The target was the bacterial DNA polymerase III subunit epsilon.

Target sequence: MNSEILKEIITTPMPYGKYKGTMIADLPSYYLEWFSTQGFPKGKLGMLLATTFEIKTNGLQEIIDKLKEYVSQES

Starting antibody Fv, with heavy (HC) and light (LC) chains each numbered sequentially: VH: EVQLVESGGGLVQPGGSLRLSCAASGFDLSDSPIHWVRQAPGKGLEWVASIWFEDGSTYYADSVKGRFTISADTSKNTAYLQMNSLRAEDTAVYYCARRTPPPGKDYWGQGTLVTVSS VL: DIQMTQSPSSLSASVGDRVTITCRASQSVIVTVAWYQQKPGKAPKLLIYSNTKLQSGVPSRFSGSRSGTDFTLTISSLQPEDFATYYCQQTLSYPLTFGQGTKVEIK

Predicted starting complex, target first:
Amino acid sequence: MNSEILKEIITTPMPYGKYKGTMIADLPSYYLEWFSTQGFPKGKLGMLLATTFEIKTNGLQEIIDKLKEYVSQES
Amino acid sequence: EVQLVESGGGLVQPGGSLRLSCAASGFDLSDSPIHWVRQAPGKGLEWVASIWFEDGSTYYADSVKGRFTISADTSKNTAYLQMNSLRAEDTAVYYCARRTPPPGKDYWGQGTLVTVSS
Amino acid sequence: DIQMTQSPSSLSASVGDRVTITCRASQSVIVTVAWYQQKPGKAPKLLIYSNTKLQSGVPSRFSGSRSGTDFTLTISSLQPEDFATYYCQQTLSYPLTFGQGTKVEIK
């Protein structure tokens, strides 16, 4: 799993929809799941959404939490 | 009530054109993508095209790229499939379908038959 | 593109039988699968989404599972209304490819 993509999910806001402005890593699981029933968009946004969906679906929220802590320490 | 109704099917010669409509009622078309799925007589399901209204993204199966165009008119709450350069293998029942945001339901129209024959 | 290879293409079964239908994805990436039931002259009906989740109003005898690239629809005790054709569909990324279908017939 690409660590740069993992940093991007916590620093990239959702550009549209009900959760516009929410960081992709913070999107609710049910919203990401809805995308997974419709096809994730192609390109960077779709990659970030699908990666976040995989992380949350596999119960790996700890990876997101630890990465947020790491990024805040570097700032 | 929520409905999807396809129309515009019919008999057309190879090389011809046809426009299918998918009229939505009971919901705003723009809050979820619309998908076209077709089924040739006696054959399986084939995804054809999808449109997302939020960013205008469109996606097509390789078998129809360059010949079919999916679009929508949100003021009429209707999606369209413009089919050009039709071939015999495009003969199928064409369905439009939508899955609503959570708590989600899956909606399909009744289908409209397109026959491409000399 | 992710292809879905569905098996078997048809099967015969009796009421009460346990029926298993499999789709295999062509790639080992993340895949989400939907399962549809279709009866002659009707639009498909969604049974399972996101590999394992039962659509509202679908009987609990239907279940979905995943093992690696193999996705399975199981009908635990086949009922008369379950004689139909079943399709899997990959829903994660475009193109949203279907399996070729499995016809379930009365033995």

All structures and binding effects described here were computed, and none was measured.

The first variant changed R to N at HC position 99, Y to V at LC position 49 and Y to F at LC position 94, and predicted affinity was far lower. HC N99 kept a backbone hydrogen bond to target W34 but lost arginine's other contacts, with T37 and Q38. LC V49 still touched target T37, while LC F94, lacking a hydroxyl, lost the hydrogen bond to the target Q38 backbone. Either loss could have been costly.

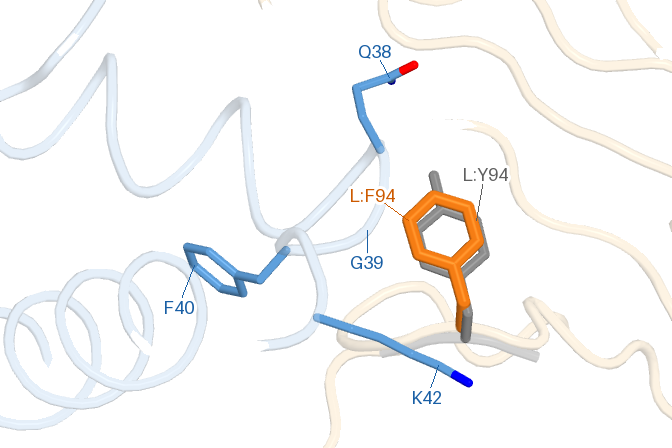
Y to F at LC position 94 near target Q38 and G39, with the old side chain gray, the new one orange and target residues blue. Here and below, any dashes link polar atoms that lie close in one sampled model; the text counts only contacts that most of the models share.

Changing Y to F at HC position 59, T to F at LC position 32 and L to Y at LC position 92 was predicted to impair binding severely. No reliable pose emerged. HC Y59 and LC T32 had hydrogen-bonded to the backbone of target K42 and S36, respectively, which a phenylalanine side chain cannot do.

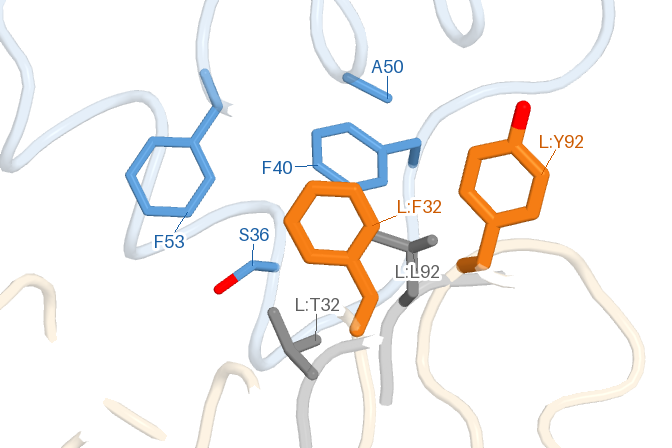
T to F at LC position 32 and L to Y at LC position 92, near target S36, F40 and F53.

S to T at HC position 32, L to F at LC position 92 and L to V at LC position 96 were together predicted to destabilize the complex greatly. HC T32 still packed against target W34. LC F92 added contact with target F53 and shifted its backbone hydrogen bond from F40 to S36, while LC V96 lost only marginal contacts. These differences did not explain so large a drop.

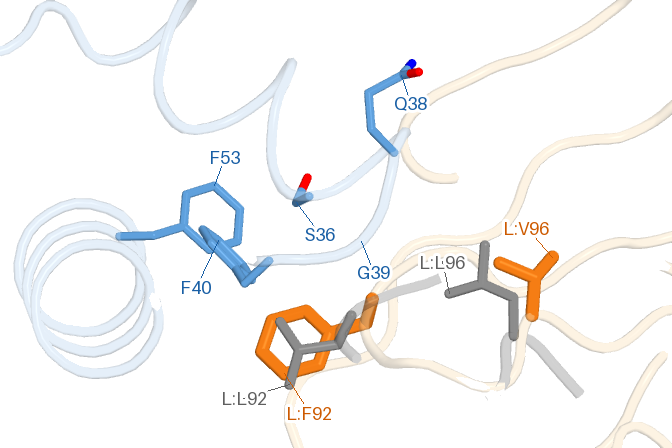
L to F at LC position 92 and L to V at LC position 96, near target Q38, F40 and F53.

Predicted affinity was much lower with three HC changes: E to T at position 54, Y to T at position 59 and R to L at position 99. The complex could not be modelled confidently. The original residues had touched target Y16, K42 and the W34–Q38 helical stretch, respectively, so several supports may have weakened at once.

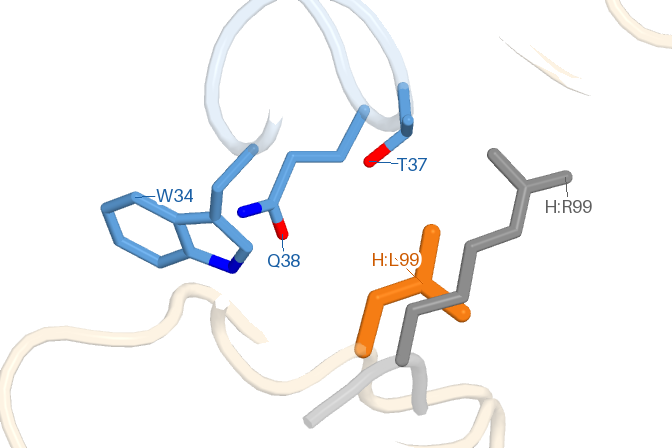
R to L at HC position 99, near target W34, T37 and Q38.

A variant with P to W at HC position 102 and Y to L at LC position 94 was predicted to impair binding sharply. Its placement was uncertain. The compact proline in CDR-H3 had rested against target Y30 and W34, where tryptophan may have been too bulky, and leucine lacked tyrosine's hydrogen-bonding hydroxyl.

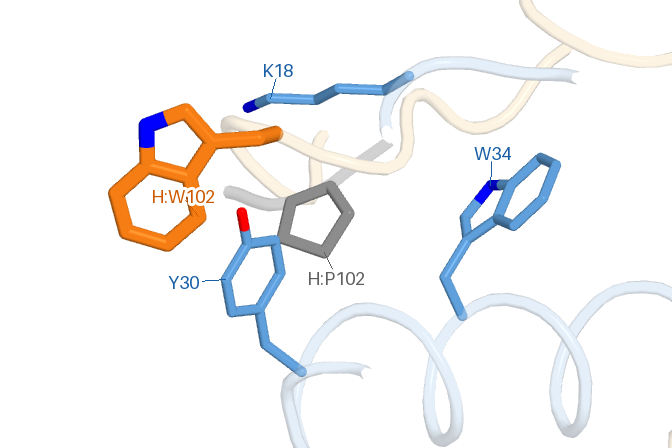
P to W at HC position 102, near target Y30 and W34.

With P to L at HC position 33 and T to N at LC position 32, the complex was predicted to be strongly destabilized. HC L33 retained proline's packing on target W34 and Q38. LC N32 hydrogen-bonded to target S36 but no longer touched F53, and HC T100 lost its backbone bond to target W34. A new bond from LC S50 to target E33 apparently did not compensate.

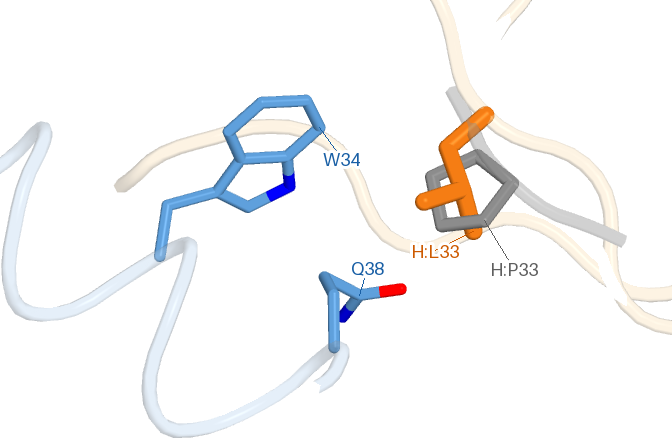
P to L at HC position 33, near target W34 and Q38.

Next came D to A at HC position 31, D to N at HC position 55 and Y to E at LC position 94, with far lower predicted affinity. There was no dependable pose. HC D31 had only grazed target W34, and HC D55 had packed on target Y16. Glutamate may have been a poor substitute for the LC Y94 ring against target G39.

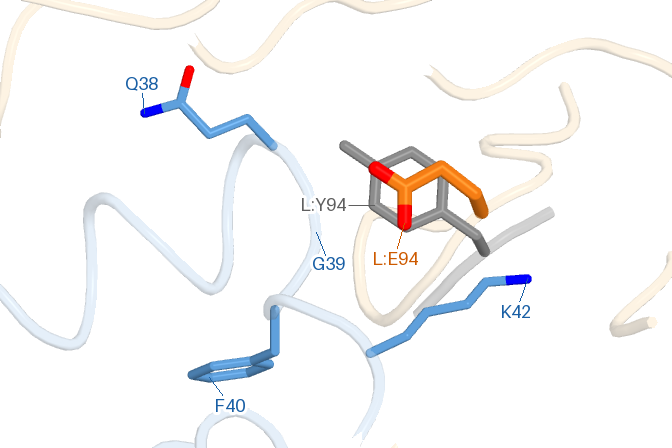
Y to E at LC position 94, near target Q38 and G39.

Combining S to Y at HC position 32, R to E at HC position 99 and Y to L at LC position 49 was predicted to impair binding greatly. No convincing arrangement was found. Possible causes included crowding at target W34, which the small serine had touched, and the charge reversal beside target T37 and Q38.

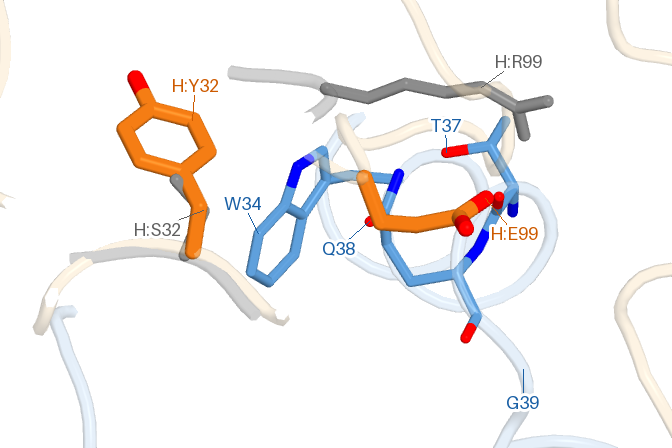
R to E at HC position 99 and S to Y at HC position 32, overlaid on the earlier pose near target W34, T37 and Q38.

Changing I to F at LC position 30 and T to V at LC position 32 was predicted to improve binding. In CDR-L1, isoleucine had touched only target E54, whereas phenylalanine also covered A50 and T51. LC V32 gave up the hydrogen bond to target S36 but kept its packing on F53, which LC L92 now joined. LC S50 gained a bond to target E33, and HC R99 lost one to target W34. Broader nonpolar contact with the helix plausibly outweighed the losses, and this variant became the working design.

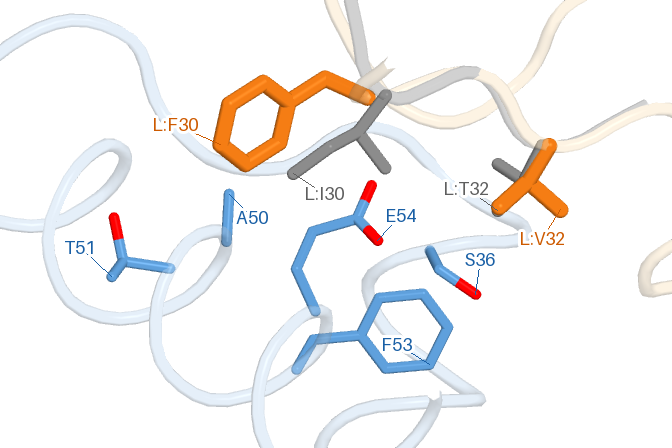
I to F at LC position 30 and T to V at LC position 32, near target A50, T51, F53 and E54.

On that background, D to N at HC position 31 and L to V at LC position 92 gave much lower predicted affinity. The pose was unresolved. HC D31 had contributed little contact, but LC L92 had spanned target F40 and F53, perhaps beyond the shorter valine's reach.

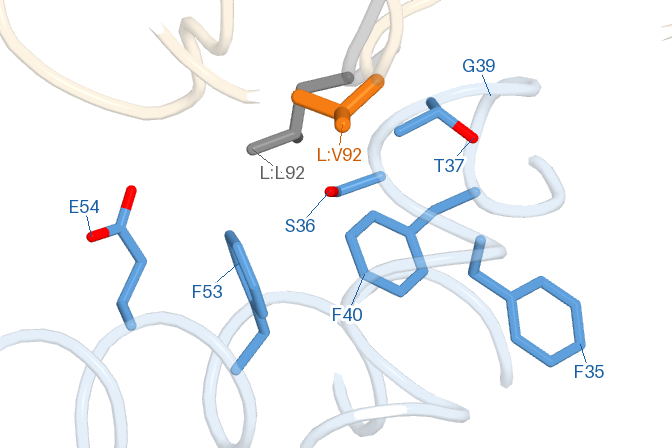
L to V at LC position 92, overlaid on the earlier pose near target F40 and F53.

Y to T at HC position 59 and Y to N at LC position 94 were predicted to destabilize the complex. HC T59 still touched target K42 but lost the hydrogen bond to its backbone. LC N94 bonded to the target F40 backbone in place of Q38 and stopped packing on G39. HC W52 and HC R99 gained contacts, seemingly too little to replace the two tyrosines.

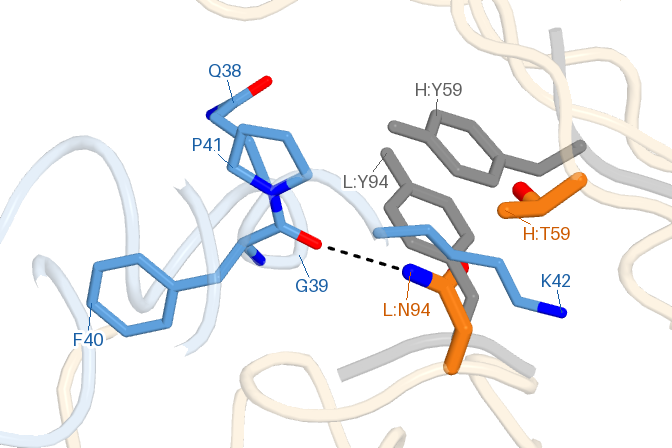
Y to N at LC position 94 and Y to T at HC position 59, near target Q38, G39, F40 and K42.

Three LC changes, V to I at position 32, Y to H at position 49 and Y to T at position 94, were predicted to impair binding severely. Without a trustworthy pose, the cause stayed unclear. The replaced residues had packed on target F53, T37 and G39, respectively, and threonine was probably too short to reproduce the LC Y94 hydrogen bond.

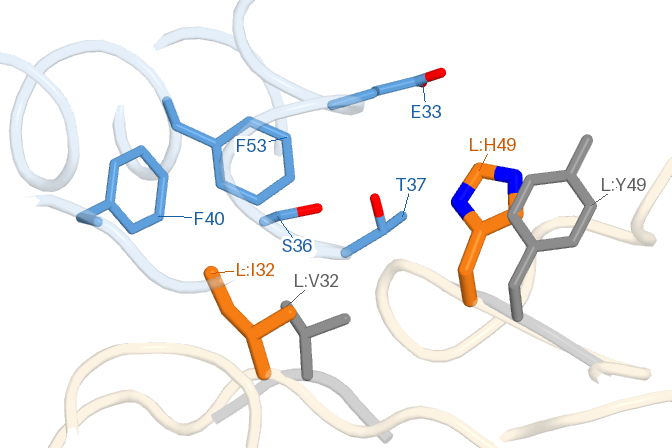
V to I at LC position 32 and Y to H at LC position 49, near target T37 and F53.

In CDR-H3, R to K at HC position 99, P to E at HC position 101 and D to S at HC position 106 gave higher predicted affinity. HC R99 had been only loosely engaged in the working design, whereas HC K99 hydrogen-bonded to target W34 and T37 and packed on Q38. HC E101 kept proline's contact with target W34 and added a salt bridge to K18. Neither residue at HC position 106 made lasting contact. LC L96 gained packing on target Q38 as LC Y49 loosened from target T37. The new polar contacts offered a likely explanation, and all three changes entered the working design.

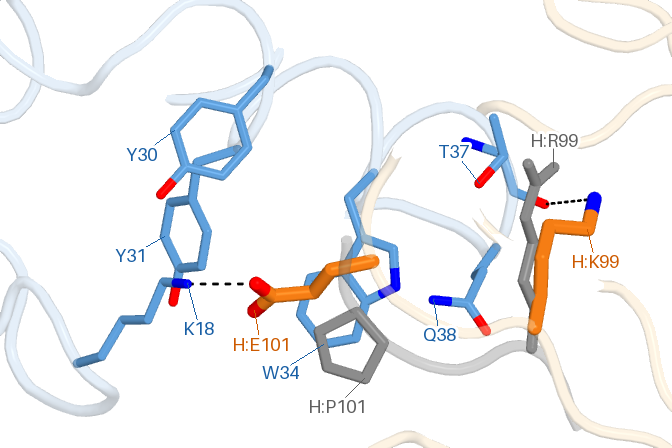
R to K at HC position 99 and P to E at HC position 101, near target K18, W34, T37 and Q38.

Predicted affinity was lower after changing E to M at HC position 54, L to G at LC position 92 and L to F at LC position 96. HC M54 extended its contacts from target Y16 to G17 and W34, and LC F96 added target G39. However, LC G92 lost the packing on target F40 and F53 and a backbone bond to S36, while LC V32 moved from target F53 to S36. Uncovering those aromatic rings probably outweighed the gains.

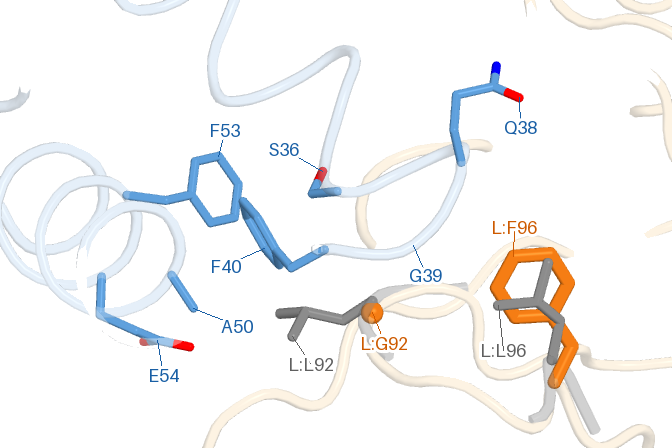
L to G at LC position 92 and L to F at LC position 96, near target Q38, G39, F40 and F53.

In the LC, Y to L at position 49, T to Q at position 91 and L to F at position 92 were predicted to destabilize the complex greatly. No pose was credible. LC Y49 had become a marginal contact, but LC T91 and L92 had hydrogen-bonded to the backbone of target S36, G39 and F40, a close fit that larger side chains may have disturbed.

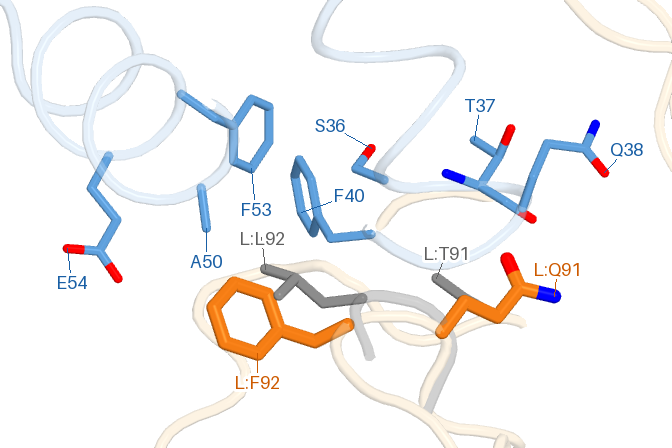
L to F at LC position 92 and T to Q at LC position 91, near target S36, T37, F40 and F53.

Y to K at HC position 59, F to L at LC position 30 and Y to N at LC position 94 left predicted affinity far lower. The binder could not be placed reliably. The variant removed three rings that had packed on the target, and lysine at HC position 59 may have repelled target K42.

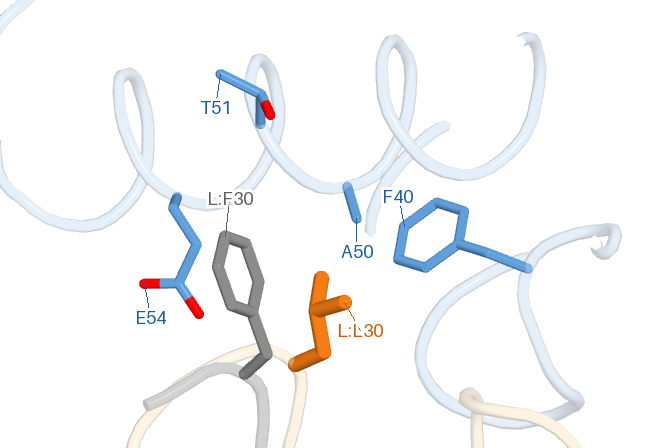
F to L at LC position 30, overlaid on the earlier pose near target A50, T51 and E54.

The best design overall carried LC F30 and V32 with HC K99, E101 and S106. It was predicted to bind better than the start, and its modelled interface was moderately confident.

Final sequence: VH: EVQLVESGGGLVQPGGSLRLSCAASGFDLSDSPIHWVRQAPGKGLEWVASIWFEDGSTYYADSVKGRFTISADTSKNTAYLQMNSLRAEDTAVYYCARKTEPPGKSYWGQGTLVTVSS VL: DIQMTQSPSSLSASVGDRVTITCRASQSVFVVVAWYQQKPGKAPKLLIYSNTKLQSGVPSRFSGSRSGTDFTLTISSLQPEDFATYYCQQTLSYPLTFGQGTKVEIK

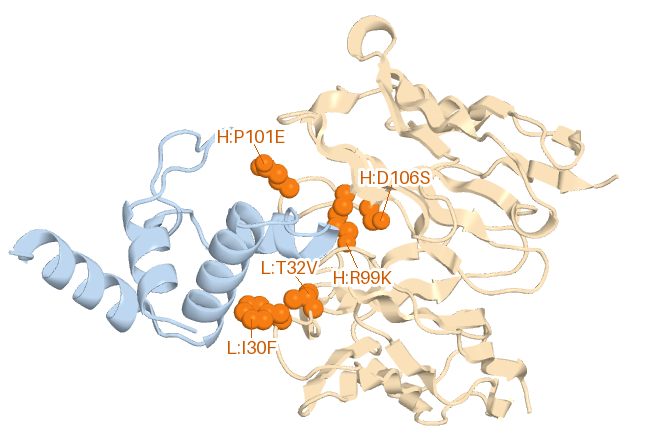
The final complex, with the target pale blue, the binder pale orange and side chains that differ from the start as orange spheres.

Because changes always came in groups, no single one could be credited or blamed. Overall, the predictions favored enclosing target W34 and Q38 with compact prolines at HC positions 33 and 102, aromatic HC W52, hydrogen-bonding HC H35 and long, basic HC K99. They favored nonpolar cover over target F40 and A50–E54, from aromatic LC F30 and aliphatic LC V32 and L92. LC T91, L92 and Y94 supplied hydrogen bonds to the target backbone between S36 and F40. At the edges, acidic HC E101 paired with target K18, and basic LC K53 with target E33.

The predictions disfavored every variant that replaced LC Y94 or HC Y59, made LC L92 smaller or aromatic, or put a neutral or acidic residue at HC position 99.